The surface covered by this nanobody was mostly helical, with a row of acidic side chains beside a hydrophobic patch that extended onto a strand. It belonged to a STAS-like domain-containing protein from Candidatus Saccharibacteria. All structures and binding changes here were computed from predicted interfaces, and none was measured.

Target sequence: MTERVGIYGENKDIARDIRISVILPSLEKNESIIIDFRGVTGVTQSFIHALLADPIRKYPDAIFDLIMFKNCSESVQIIIETVEEYIQESLSDD

Starting nanobody: QVQLVESGGGLAQAGGSLRLSCAASGRGSRRYNMAWFRQPPGKEREFVAAGTRLVGRTYYADSVKGRFTISRDNAKNTVYLQMNSLKPEDTAVYYCAADIIRHLTRPENLRYWGQGTQVTVSS

The predicted pose of the binder on its target:
Amino acid sequence: MTERVGIYGENKDIARDIRISVILPSLEKNESIIIDFRGVTGVTQSFIHALLADPIRKYPDAIFDLIMFKNCSESVQIIIETVEEYIQESLSDD
Amino acid sequence: QVQLVESGGGLAQAGGSLRLSCAASGRGSRRYNMAWFRQPPGKEREFVAAGTRLVGRTYYADSVKGRFTISRDNAKNTVYLQMNSLKPEDTAVYYCAADIIRHLTRPENLRYWGQGTQVTVSS
Repeated sequence: MTERVGIYGENKDIARDIRISVILPSLEKNESIIIDFRGVTGVTQSFIHALLADPIRKYPDAIFDLIMFKNCSESVQIIIETVEEYIQESLSDD
Repeated sequence: QVQLVESGGGLAQAGGSLRLSCAASGRGSRRYNMAWFRQPPGKEREFVAAGTRLVGRTYYADSVKGRFTISRDNAKNTVYLQMNSLKPEDTAVYYCAADIIRHLTRPENLRYWGQGTQVTVSS
């Protein structure tokens, strides 16, 4: 399943819509997910957190094998990795 | 607990190739970023290569860029280091390491380590 982020990924309502309608249902079905960042010039950390926090917490093993991020600039990749690390640190704090 | 087991080390001639494997196991092991380090004789452990899990970025030490390639097999939960154009200065014990952190170049920051595999490159 493929889903596109807008031109600038900062709208948490868009992130929530992708999370609820695409990411979470696909993980529940054990299906691969493609999030396409073509045309995206930048993202905020809050957008990426809204997109990924709940899915990583609910499916911490499956998501790493199933999700793919396409057409990400280096800056977008760094933000995704930064937020992922933050989310994962909260998992290990228990 | 994550366990890491390296294999594929051995003796190679200068200009030759070797492929190292790092099999990961244990609960949660699939979510960890993975890195290769090496310890040359009489020297401190140094960074070689790394890959992040979620976006799959790869990083290489300047001394190995263009010669070594890190890759991953998700089904086997195994990371590889393809070492081409080997030089005598590549002789070292090679270690696999893992952590959730994305800054993988400093050995003191990484939580899990394998036992190491010896690579010896003769001239």

Numbering runs sequentially along each chain, without an antibody scheme. Every substitution was made in the binder and judged against the current lead, initially the starting nanobody.

In the first step, the binder carrying T52S, R53I and I101Y showed a large loss of predicted affinity. In CDR2, Thr52 had hydrogen-bonded to target Glu81, and Arg53 had engaged target Phe64 and Asp65. In CDR3, Ile101 had rested against target Glu85. The variant could not be placed reliably, so its contacts were unknown and no single substitution could be blamed.

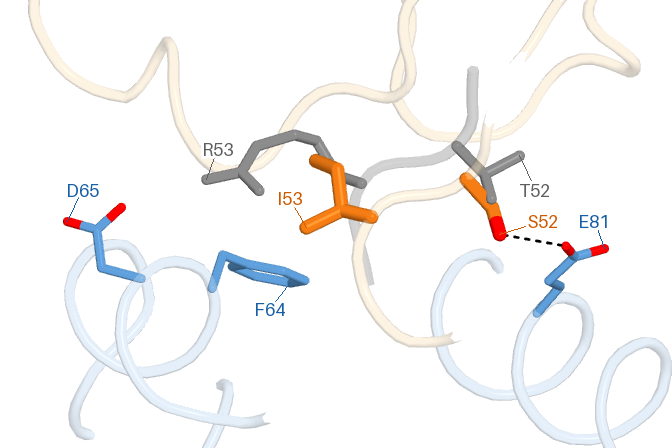
R53I and T52S near target Phe64, Asp65 and Glu81, with old side chains in gray, new ones in orange and target residues in blue. These views use one predicted model apiece and draw its polar contacts as dashes; a bond that most other predictions lack is treated as absent in the text.

L54W, V55L and I101H together amounted to a predicted upgrade to binding and became the current lead. In CDR2, Trp54 kept the leucine's contacts with target Phe64, Ile67, Phe69 and Glu84, reached Leu52, Ile56 and Ile63 as well, and hydrogen-bonded to the Ile67 backbone. Leu55 added target Gln77 to the valine's contacts, while His101 formed hydrogen bonds to target Glu85 and Glu89. Fuller hydrophobic packing and a polar partner for the acids were both plausible contributors.

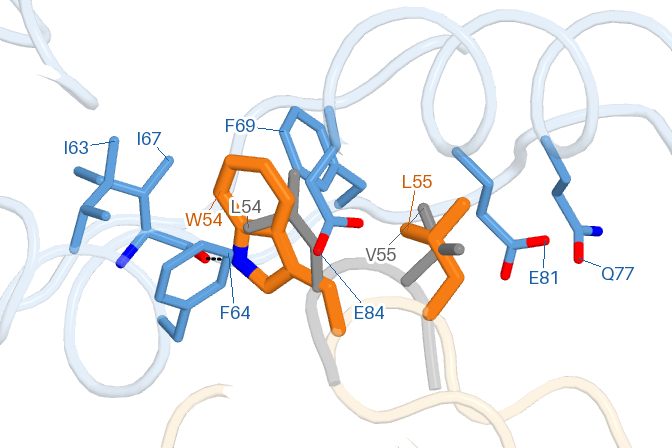
L54W and V55L among target Ile63, Phe64, Ile67, Phe69, Gln77, Glu81 and Glu84.

R57S left the binder likely looser than the current lead, according to the model. Arg57 in CDR2 had formed salt bridges with target Glu74 and Glu81, whereas serine offered only hydrogen bonds to Gln77 and Glu81. The binder's Arg102 gained a salt bridge to Glu81, but other CDR3 contacts fell away. This acidic spot appeared to prefer a long, positive side chain.

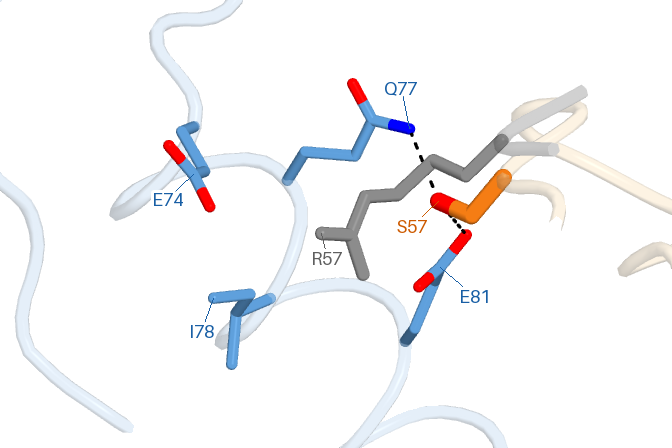
R57S beside target Glu74, Gln77, Ile78 and Glu81.

Compared with the current lead, the T52K variant lost predicted affinity. Lysine still touched target Glu81, but it lacked the threonine's hydrogen bond and formed no salt bridge. A nearby opposite charge apparently could not replace a well-placed hydroxyl.

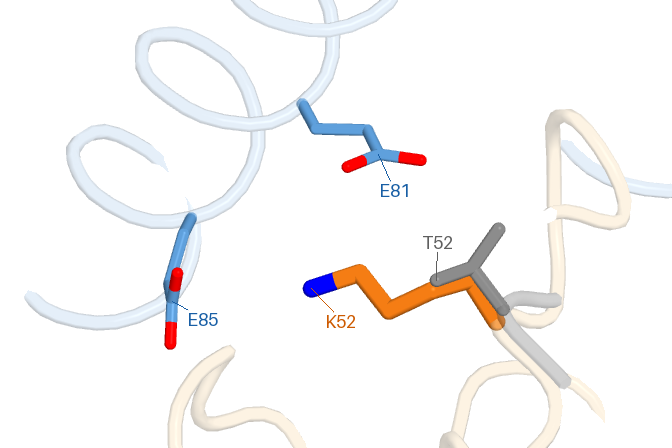
T52K with target Glu81 and Glu85.

The combination of R31Y, T52I and R57H was a large downgrade to modelled binding. It replaced the CDR1 arginine lying against target Phe64 and Gln88, along with two CDR2 partners of target Glu81. No dependable pose emerged to show what the new side chains did.

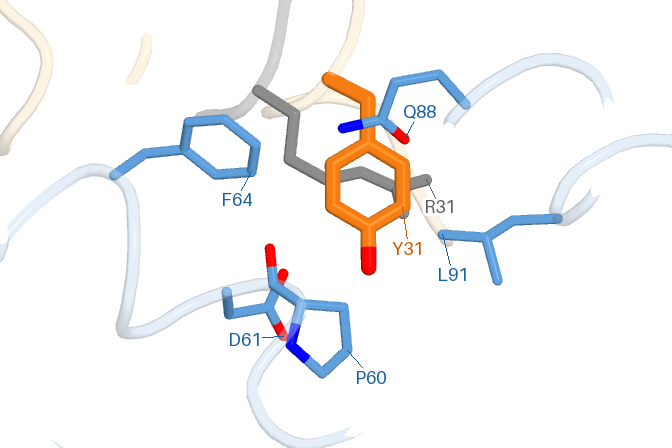
R31Y near target Pro60, Asp61, Phe64, Gln88 and Leu91.

R31Y alone was predicted to bind far more loosely than the current lead. The tyrosine lay against target Asp61 and Phe64 but no longer reached Gln88. The binder's Arg53 and Arg102 also lost hydrogen bonds, suggesting that the rigid ring disturbed the fit beyond CDR1.

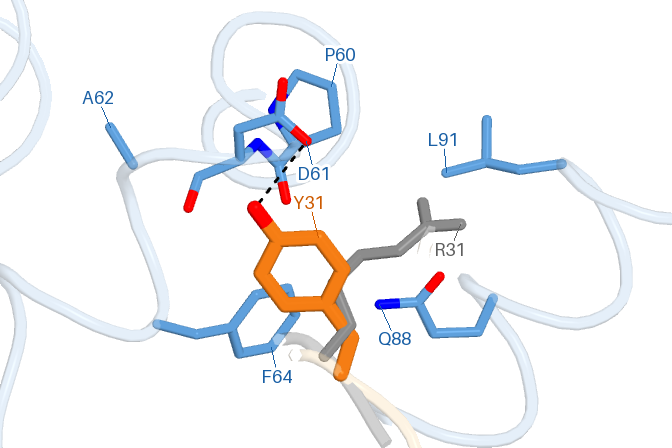
R31Y alongside target Pro60, Asp61, Phe64 and Gln88.

Relative to the current lead, the binder with I100V gained predicted affinity, and the substitution was carried forward. Ile100 in CDR3 had touched target Gln88 and Glu89, while valine touched only Gln88, and the neighboring His101 stopped packing against target Glu85. The contacts did not explain the gain.

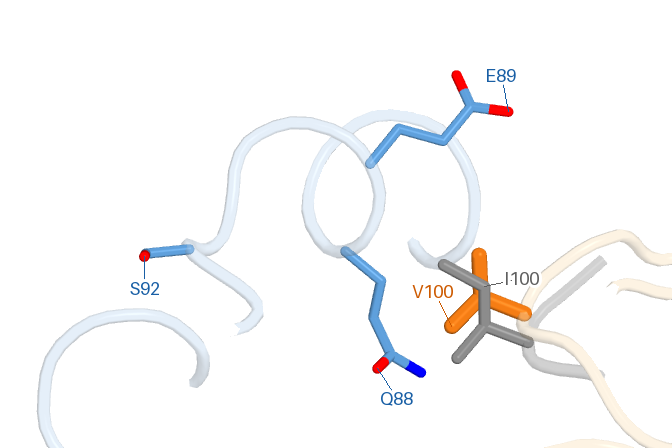
I100V next to target Gln88, Glu89 and Ser92.

T52I counted as a large downgrade to predicted binding. Isoleucine is branched like threonine and still touched target Glu81, but it had no hydroxyl to offer the carboxylate. The binder's Arg57 also lost a hydrogen bond to target Gln77. As with lysine, contact alone seemed insufficient.

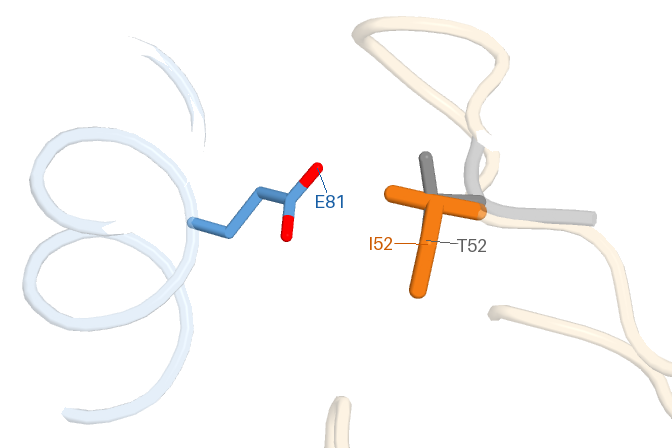
T52I beside target Glu81.

With R31K, the binder was expected to hold much more weakly than the current lead. Lysine preserved the positive charge and the packing against target Phe64 and Gln88, but both hydrogen bonds to Gln88 disappeared. The position probably depended on the reach and hydrogen-bonding geometry of arginine's guanidinium group.

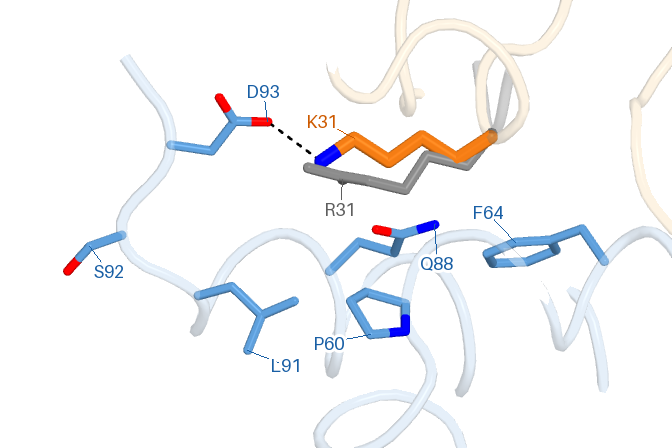
R31K with target Pro60, Phe64, Gln88 and Asp93.

Against the current lead, T52G produced a large drop in computed affinity. Glycine gave up both the hydrogen bond and the packing with target Glu81, leaving no lasting contact. It may also have made CDR2 more flexible.

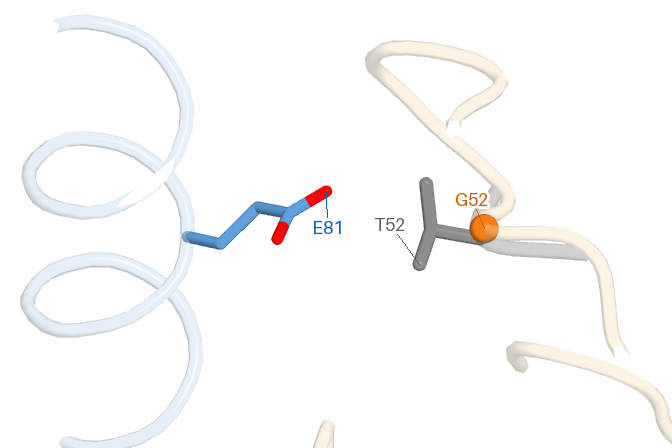
T52G near target Glu81.

R53Y was a major setback for predicted binding. Tyrosine stayed against target Phe64, but the hydrogen bond to that residue's backbone vanished, and the salt bridge to Asp65 became a neutral hydrogen bond. The binder's Arg31 also lost contacts with target Gln88. Arginine presumably suited this spot because it could pack, donate a hydrogen bond and pair with an acid all at once.

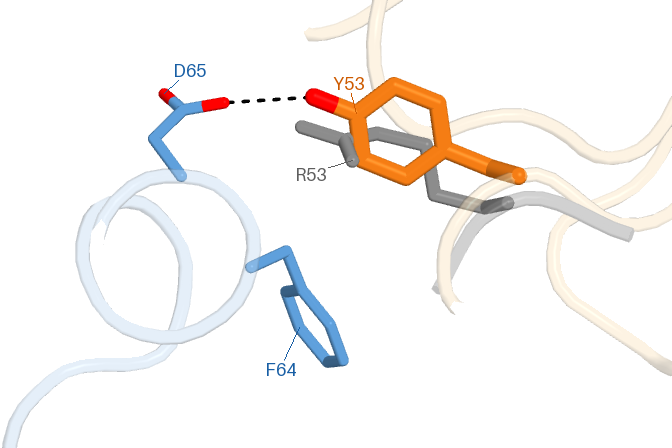
R53Y against target Phe64 and Asp65.

L110F made the binder likely tighter than the current lead in the model and was kept. Neither leucine nor phenylalanine at this CDR3 position made persistent contact with the target. The ring might have supported the loop from within the nanobody, but the interface offered no explanation.

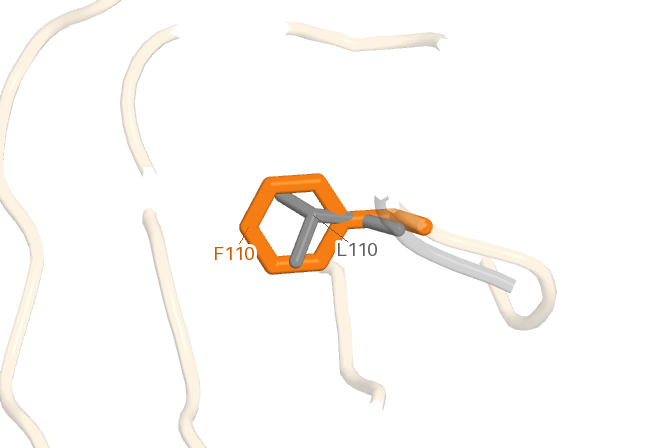
L110F, with no target residue close enough to be drawn.

The binder carrying W54I showed lower predicted affinity than the current lead. Isoleucine touched target Phe64, Phe69, Ile80 and Glu84, but lost Leu52, Ile56, Ile63 and Ile67, including the backbone hydrogen bond. A salt bridge gained between binder Arg30 and target Asp65 did not make up the difference. The smaller, branched side chain seemed to fit the hydrophobic patch less well.

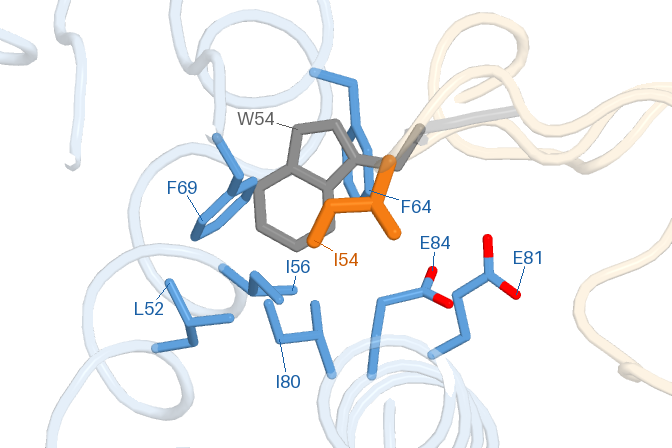
W54I among target Leu52, Ile56, Phe64, Phe69, Ile80 and Glu84.

W54L, L55V and H101I, which restored three starting residues, made for a large downgrade to computed binding. Leu54 retained only target Phe64, Phe69 and Glu84, and Val55 lost Gln77. Ile101 merely grazed target Glu85, where histidine had hydrogen-bonded to Glu89. This supported the value of the three earlier substitutions as a group, without separating their contributions.

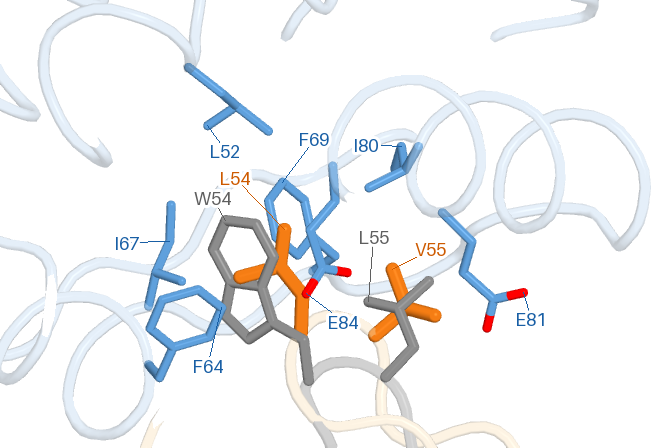
W54L and L55V near target Leu52, Phe64, Ile67, Phe69, Ile80, Glu81 and Glu84.

G28L was predicted to leave the binder far looser than the current lead. Gly28 in CDR1 had only brushed target Asp93, and leucine found no stable partner. The nearby Arg31, however, shifted toward target Asp61 and Asp65, losing Pro60, Phe64 and its backbone hydrogen bond with Gln88. Glycine may have allowed a loop shape that held this arginine in place.

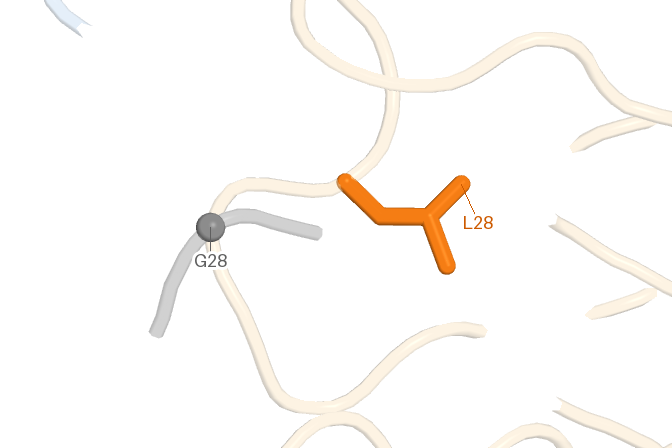
G28L, with the old binder laid onto the new pose and no target residue close enough to be drawn.

In comparison with the current lead, H101S brought essentially no change in predicted affinity and was not adopted. Serine traded the histidine's hydrogen bond and packing with target Glu89 for a hydrogen bond to Glu85. Either glutamate seemed to be an acceptable partner.

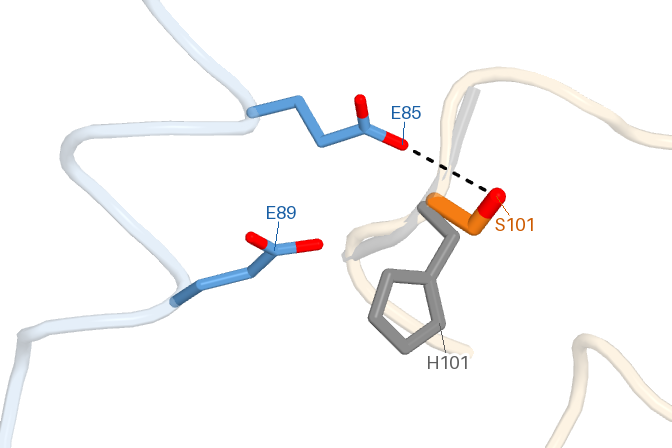
H101S with target Glu85 and Glu89.

W54L, H101S and P107E together were about neutral for modelled binding, so the current lead stayed. Leu54 again made fewer contacts than tryptophan, Ser101 hydrogen-bonded to target Glu85, and CDR3 position 107 had no sustained target contact before or after. Binder Arg30 gained a salt bridge to target Asp65. The contacts left it unclear why the reduced packing was tolerated, but tryptophan was evidently not essential in this combination.

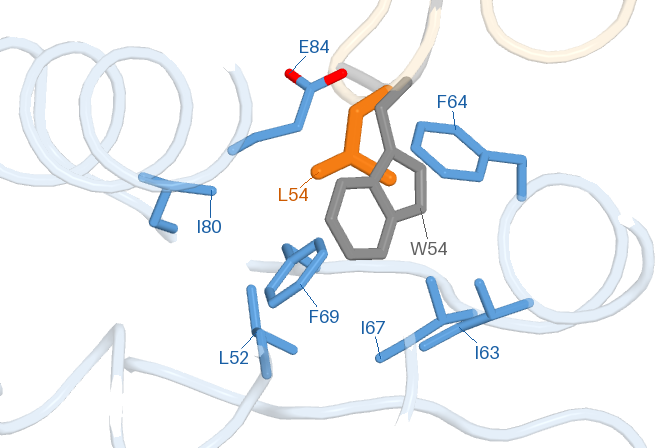
W54L among target Leu52, Ile63, Phe64, Ile67, Phe69, Ile80 and Glu84.

The best design overall carried L54W, V55L, I100V, I101H and L110F. It was predicted to bind far better than the starting nanobody, with a confidently modelled interface.

Final nanobody: QVQLVESGGGLAQAGGSLRLSCAASGRGSRRYNMAWFRQPPGKEREFVAAGTRWLGRTYYADSVKGRFTISRDNAKNTVYLQMNSLKPEDTAVYYCAADVHRHLTRPENFRYWGQGTQVTVSS

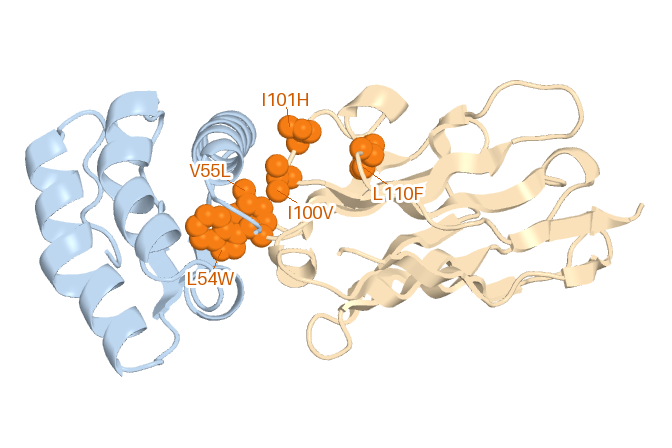
The final complex, with the target in pale blue, the binder in pale orange and side chains that differ from the start as orange spheres.

The predictions favored a binder that combined hydrophobic packing with precisely placed polar groups. Trp54 and Leu55 covered the patch around target Phe64, Ile67, Phe69 and Ile80. Isoleucine at binder position 54 did worse, while leucine was tolerated in one combination. Around this patch, the model preferred Arg31 against target Gln88, Arg53 at target Phe64 and Asp65, Thr52 donating to target Glu81, and Arg57 spanning target Glu74 and Glu81. Arg102 engaged target Glu81, Thr82 and Glu85, although it was never varied.

In CDR3, the predictions accepted histidine or serine as a hydrogen-bond donor at position 101, and favored Val100 and Phe110 for reasons the contacts did not reveal. They argued against removing the hydroxyl at binder position 52, replacing the arginines at 31, 53 or 57 (even with lysine at 31), and putting a bulky residue in place of Gly28.